Side-chain edits at the interface of a nanobody with flagellar FliJ

The surface that the binder covers on the flagellar FliJ protein from Clonostachys is a helical one, where aromatic side chains, methionines and small nonpolar residues lie among acidic, basic and polar groups. The binder is a nanobody (VHH) of 123 residues that reaches this surface with its CDR1, CDR2 and CDR3 loops.

Target sequence: MDGINELVLRMKRIKDQQETLRSVRNGLRERRDQKYRQMEAAETAFTRVWRGQYTEAQRDSEEGREFKSAAVKSYMDVWEEIKKFDRQIAQLDEQISDEEAKQRDAQLALWDEHDQKRL

Starting nanobody: QVQLVESGGGMVQPGGSLRLSCAASGFTLTHGAMHWVRRAPGKGPEWVSTIVLVFGLKYYADSVKGRFTISRDNAKNTLYLQMNSLKPEDTALYYCAKSYYPSPGDLSGYDYWGQGTQVTVSS

Backbone model:
């Protein structure tokens, strides 16, 4: 088997790896987008209860403070999850960029092998 | 169209006070977060304060805690920064900014910015 055939197989493995990385990244983007929608729904649900159901006295009560504290914690925990997804997506973007560089290098090597065989 | 217009800057002596205003248009101060960011001469931007609007949660940089207060007036659609006990190191161009989500200290997530108002603290 010559160097051209090995380079062709390497390029296929690089392409397959890129597809895998992009599939994982797209899945993370979908999960992050669901978390954004969860935050928007949580804002709406909190506002309905806090401004639509509670009186001022209830908001100033121990019950009101506990309700708000729990809502804040849940909301900010979702924001921390979104930041974790963003870091994972950024790491995948870097890996995809590395694979794209390998693909360019393999393409150049394949063109060199073709030129040498043409003489 | 979203617009943010800062005002209330000026010159004050050390120990003085100023109140900055940020008039918002194109949205209401009900969702997401609003921020104050400052840029001192020859330096990069420095986060100052954030309010997460739905909860009224307020965050401050350590350098301004106890001296600065972020607030809002929904009727006037205006964000405020009350600055007390001002120091020469508070001299900067002060910007207000809007984000759709909480982003205390994460300037990359701020979607809209004003043009800034100058604060100068000197003897």
């Amino acid at each position: 088997m010559d160097g051209i055939n090995e380079l062709v197989l390497r390029m296929k493995r690089i392409k397959d790896q890129q597809e895998t990385l992009r599939s994982v990244r797209n899945g993370l983007r979908e999960r992050r987008d669901q978390k954004y929608r969860q935050m928007e729904a949580a804002e709406t649900a909190f506002t309905r209860v806090w401004r639509g159901q509670y009186t001022e006295a209830q908001r100033d009560s121990e019950e009101g403070r506990e309700f708000k504290s729990a809502a804040v914690k849940s909301y900010m925990d979702v924001w921390e999850e979104i930041k974790k997804f963003d870091r994972q997506i950024a790491q995948l973007d870097e890996q995809i960029s590395d694979e794209e560089a390998k693909q360019r290098d393999a393409q150049l090597a394949l063109w060199d092998e073709h030129d040498q065989k043409r003489l | 169209q979203v617009q943010l217009v800062e005002s209330g800057g000026g010159m004050v002596q050390p120990g003085g006070s100023l109140r900055l205003s940020c008039a918002a248009s194109g949205f209401t101060l009900t969702h997401g977060a609003m921020h104050w960011v400052r840029r001192a001469p020859g330096k990069g931007p420095e986060w100052v304060s954030t309010i997460v609007l739905v909860f009224g949660l307020k965050y401050y940089a350590d350098s301004v805690k106890g001296r600065f207060t972020i607030s809002r007036d929904n009727a006037k659609n205006t964000l405020y920064l009350q600055m007390n006990s001002l120091k020469p190191e508070d001299t900067a161009l002060y910007y207000c900014a809007k984000s759709y989500y909480p982003s205390p200290g994460d300037l990359s997530g701020y979607d809209y910015w004003g043009q800034g108002t100058q604060v100068t603290v000197s003897s």

All structures are predicted, and every effect on binding is a computed judgment of the interface, not a measurement. Residues are numbered sequentially along each chain, not by an antibody scheme. Each round makes an edit to the baseline, the best nanobody so far, and is compared with it.

In the starting model, H31 of CDR1 hydrogen bonds to target E43, and V54 of CDR2 rests against the same glutamate. Binder F55 sits among target F46, A71, V72 and Y75, with binder L57 also meeting V72. In CDR3, Y101 and P102 cover the area around target M39 and W79.

Round 1 makes P102W in CDR3, and predicted binding is far worse than that of the baseline. The proline lies against target M39, Y75, M76 and W79, and its backbone hydrogen bonds to W79. With tryptophan, the nanobody can no longer be placed reliably on the target. The large indole probably does not fit the space that the compact proline ring fills, and the edit is dropped.

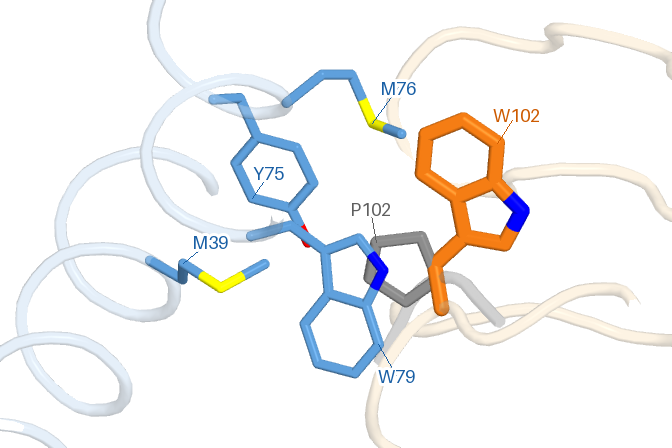
P102W is laid onto the earlier design's pose, with the old side chain in gray, the new one in orange and target M39, Y75, M76 and W79 in blue. Each close-up shows one of several predicted models, with close polar atoms joined by dashes; the text goes by what most predictions agree on, which may be fewer bonds.

Built into the baseline in round 2, G32L is predicted to loosen binding. This CDR1 position only grazes target E43, whether it holds glycine or leucine, so the contacts do not explain the loss. The loop may depend on the small size or backbone freedom of glycine, which is retained.

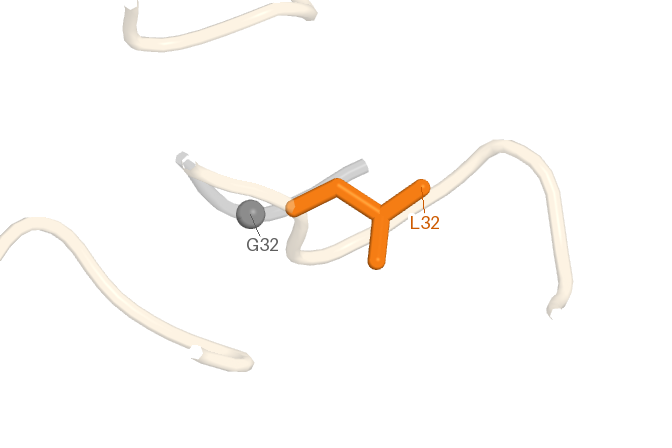
G32L is shown in close-up, with no target residue near enough to be drawn.

In round 3, Y101K in CDR3 weakens the computed affinity. The tyrosine contacts target Y36, M39 and W79 and hydrogen bonds to E40, whereas the lysine variant has no dependable binding pose. A flexible, charged side chain may be poorly suited to these largely nonpolar neighbors, even with a glutamate close by. The baseline is unchanged.

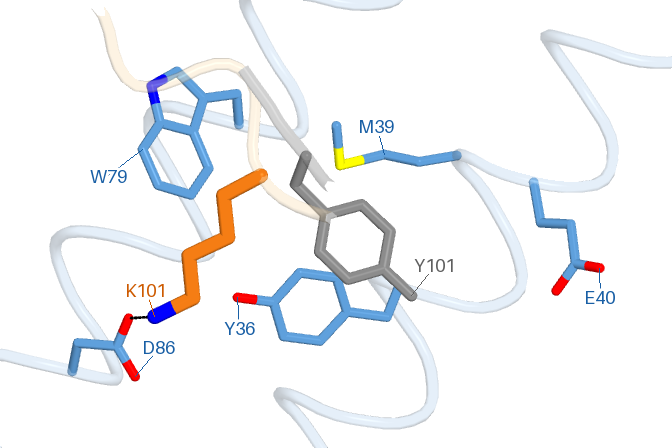
Y101K is shown with target Y36, M39, E40, W79 and D86.

The round 4 edit, F55V in CDR2, is predicted to be strongly affinity-reducing. The phenylalanine ring nestles among target F46, A71, V72 and Y75, while its backbone hydrogen bonds to K68. With valine, the placement of the nanobody becomes uncertain. Valine is also hydrophobic, but it is probably too short to span this patch, and phenylalanine stays.

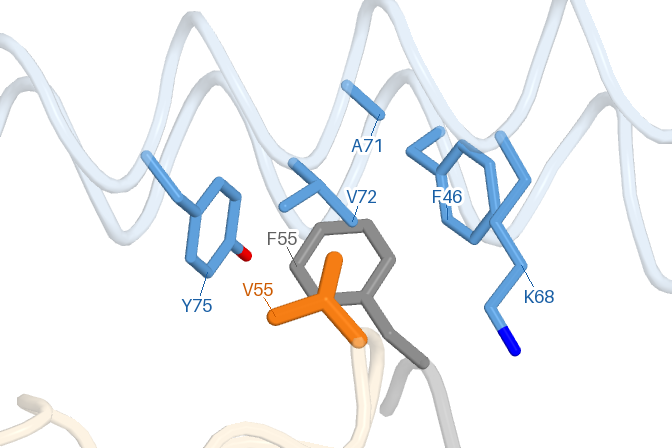
F55V is shown with target F46, K68, A71, V72 and Y75.

For V54A in round 5, the computed call is improved binding relative to the baseline. Alanine at this CDR2 position rests against target E43 as valine does, and the changes appear elsewhere. Binder H31 moves its hydrogen bond from target E43 to T44, the backbone of binder G32 bonds to E43, and binder V52 comes against target Y75. The hydrogen bonds from binder Y101 to target E40 and from the binder P102 backbone to target W79 are lost. The smaller side chain plausibly lets CDR1 and CDR2 settle more favorably around the glutamate. V54A is carried forward.

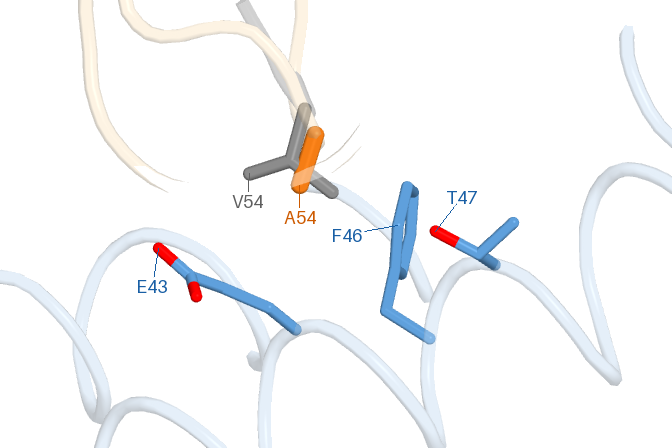
V54A is shown with target E43, F46 and T47.

After P102F in round 6, predicted binding is on par with that of the baseline. Phenylalanine keeps the proline's contacts with target M39, M76 and W79 but gives up Y75, and binder Y101 loses its contact with target W79. A flat ring against methionine and tryptophan may make up for these losses while needing less room than an indole. Proline remains in the baseline.

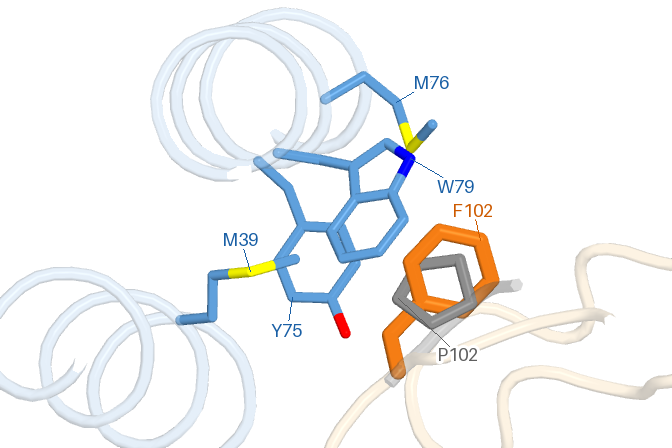
P102F is shown with target M39, Y75, M76 and W79.

Introduced in round 7, S103A in CDR3 preserves modelled binding. Serine only brushes target W79, whereas alanine sets its methyl group against the ring. The added nonpolar contact brings no clear benefit, and the serine hydroxyl appears dispensable. The edit is not adopted.

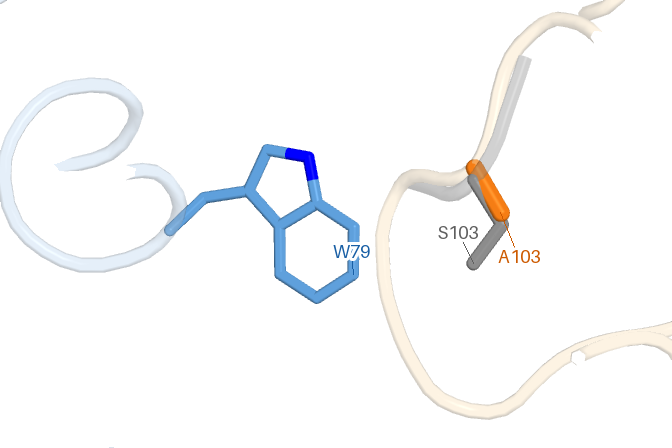
S103A is shown with target W79.

In round 8, H31K in CDR1 lowers the predicted affinity. Like histidine, lysine lies against target E43 and hydrogen bonds to T44, so the contacts do not account for the result. A positive charge might seem a natural partner for the glutamate, but fixing a long, flexible chain in place may cost more than the charge returns. Histidine is kept.

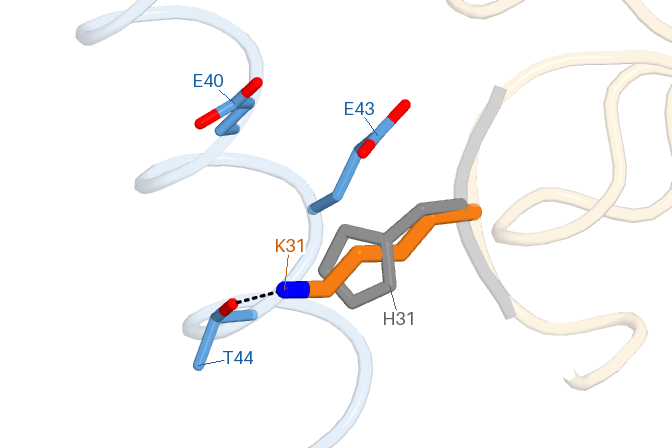
H31K is shown with target E40, E43 and T44.

The round 9 edit, H31N, is computed to be affinity-reducing. Asparagine forms a hydrogen bond to target E43, but lacks both the histidine's packing against that residue and its bond to T44. Together with the lysine result, this suggests that hydrogen bonding alone is insufficient and that the shape of the imidazole ring matters. The baseline stands.

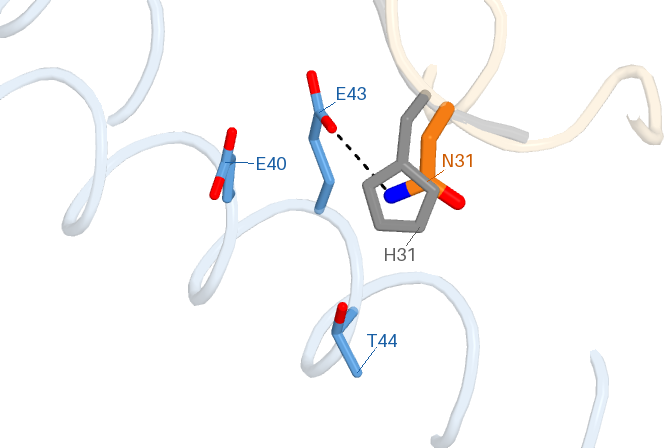
H31N is shown with target E40, E43 and T44.

For P102I in round 10, the prediction is weakened binding relative to the baseline. Isoleucine holds on to target M39, M76 and W79 and loses Y75. Phenylalanine loses the same contact without a penalty, so that loss cannot be the whole explanation. Branching next to the backbone may suit this loop or its surroundings less well than a proline or phenyl ring does. The edit is set aside.

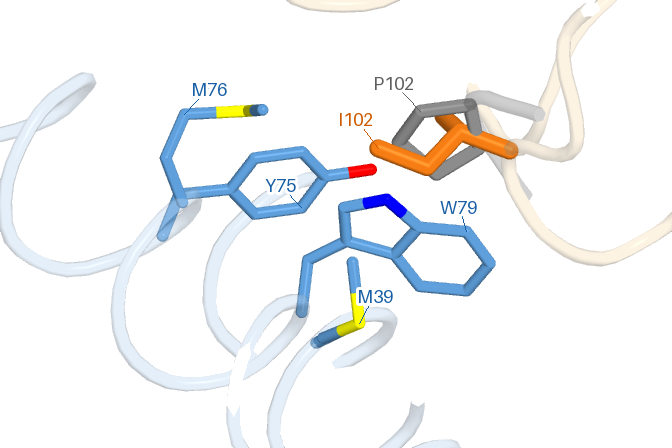
P102I is shown with target M39, Y75, M76 and W79.

Round 11 makes F55D, and modelled binding is far worse than that of the baseline. Without the ring that contacts target F46, A71, V72 and Y75, no trustworthy pose emerges. Aspartate is short, like valine, and would also place a charge in a nonpolar patch. Both results point to a need for a large hydrophobic group, and binder F55 is retained.

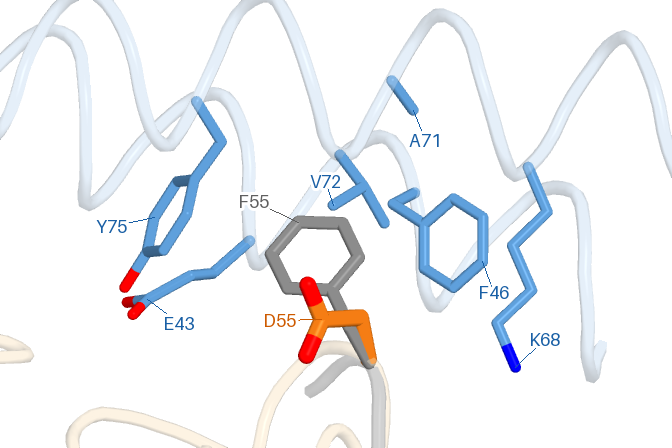
F55D is laid onto the earlier design's pose, beside target E43, F46, K68, A71, V72 and Y75.

Placed in the baseline in round 12, H31G is expected to loosen binding. Glycine makes only a glancing contact with target E43, and the hydrogen bond to T44 disappears. Binder V52 also leaves target Y75, although the backbone of binder P102 regains its bond to target W79. The result again suggests that the histidine ring helps to seat CDR1, and the edit is dropped.

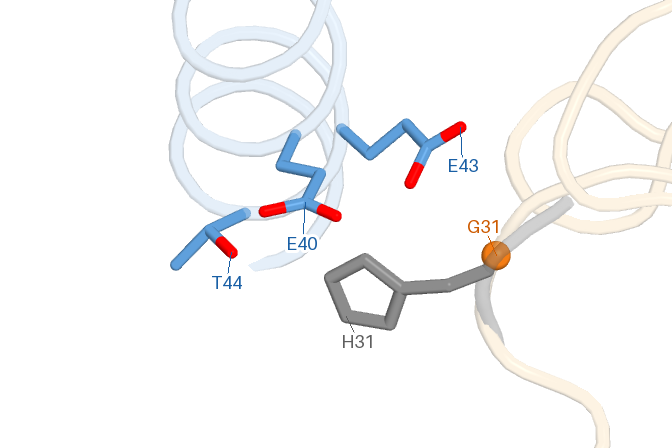
H31G is shown with target E40, E43 and T44.

In round 13, Y101G improves the predicted affinity. In this baseline the tyrosine lies against target Y36 and W79, whereas glycine merely skims Y36, M39 and W79. Binder P102 also loses its contact with target M39, so the gain is not explained by added contacts. Removing the side chain may relieve crowding or let CDR3 adopt a more favorable conformation. On that reading, the earlier loss with lysine reflects what lysine adds more than the absence of tyrosine, although the baselines differ. Y101G is carried forward with V54A.

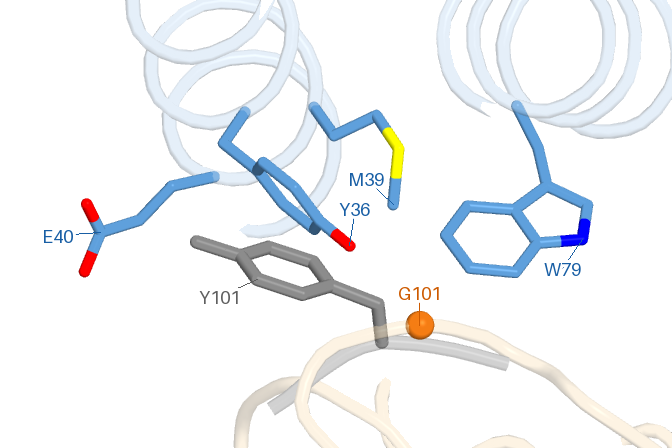
Y101G is shown with target Y36, M39, E40 and W79.

The round 14 edit, F55Y, is predicted to be affinity-neutral. Tyrosine keeps the contacts with target F46, A71, V72 and Y75 and the backbone hydrogen bond to K68, and it also reaches E43. The shared aromatic ring seems to be what this patch needs, with the hydroxyl tolerated but adding no clear advantage. The baseline keeps phenylalanine.

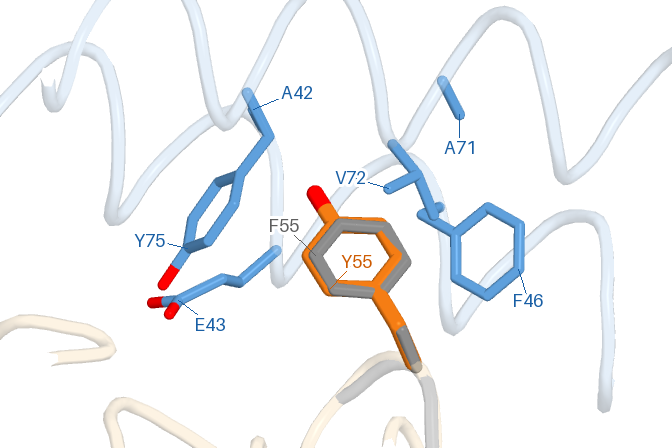
F55Y is shown with target A42, E43, F46, A71, V72 and Y75.

For G109Y in round 15, the computed call is stronger binding than the baseline. Glycine at this CDR3 position has no lasting contact with the target. Tyrosine lies against target W79, K83 and D86 and hydrogen bonds to D86, while binder S103 now also rests on target W79. The gain probably comes from extending the interface along the helix, since tyrosine offers both a ring for the tryptophan and lysine side chains and a hydroxyl suited to a carboxylate. G109Y joins the baseline.

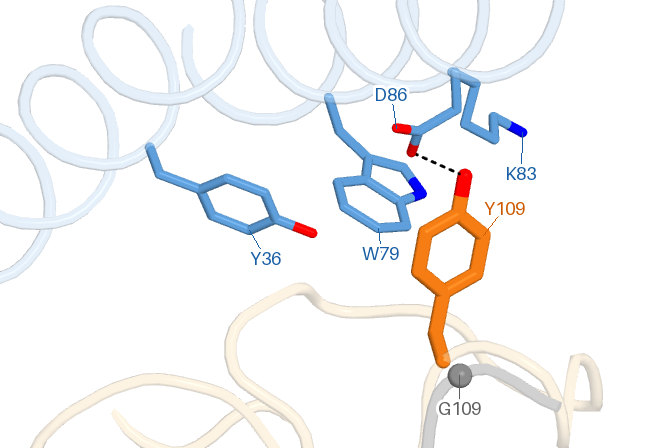
G109Y is shown with target Y36, W79, K83 and D86.

After S103V in round 16, predicted binding is about the same as that of the baseline. Serine already contacts target W79 in this design, and valine does the same without gaining another partner. As with alanine, making this position more hydrophobic has little effect, and serine stays.

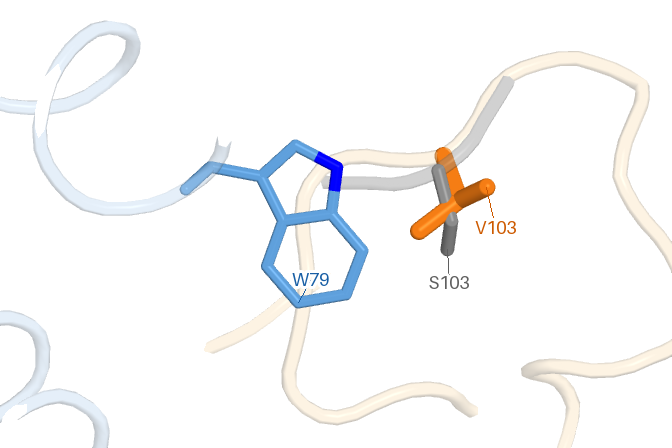
S103V is shown with target W79.

The best design overall is V54A+Y101G+G109Y, which is predicted to bind far better than the starting nanobody and has a confidently modelled interface.

Final nanobody: QVQLVESGGGMVQPGGSLRLSCAASGFTLTHGAMHWVRRAPGKGPEWVSTIVLAFGLKYYADSVKGRFTISRDNAKNTLYLQMNSLKPEDTALYYCAKSYGPSPGDLSYYDYWGQGTQVTVSS

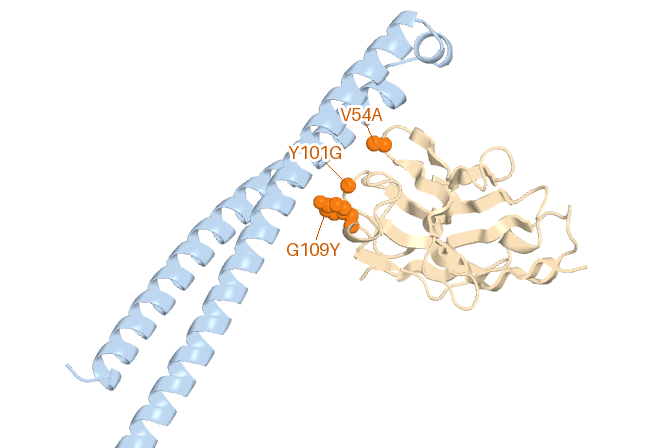
The whole final complex is shown with the target in pale blue, the binder in pale orange and the side chains that differ from the start as orange spheres.

The predictions favor a binder that covers the target's nonpolar patches with rings of suitable size. Binder position 55 calls for phenylalanine or tyrosine against target F46, A71, V72 and Y75, with binder V52 and L57 alongside. At binder position 102, proline fits against target Y75, M76 and W79, and phenylalanine is tolerated. Tyrosine at binder position 109 extends the interface to target K83 and D86. On the polar side, histidine is the preferred residue of those tried at binder position 31, where it meets target E40 and E43 and hydrogen bonds to T44.

Beside these contacts the predictions favor small residues, namely alanine at binder position 54 and glycine at 32 and 101, while position 103 accepts serine, alanine or valine. In the final model, binder Y100 contacts target Y36, and framework R72 of the binder lies near the similarly charged target R51, but no edit tests either position. The choices predicted to weaken binding, and so to be avoided, are a short side chain such as valine or aspartate at binder position 55, tryptophan or isoleucine at 102, leucine at 32, asparagine or glycine at 31, and lysine at 31 or 101, despite the nearby glutamates of the target.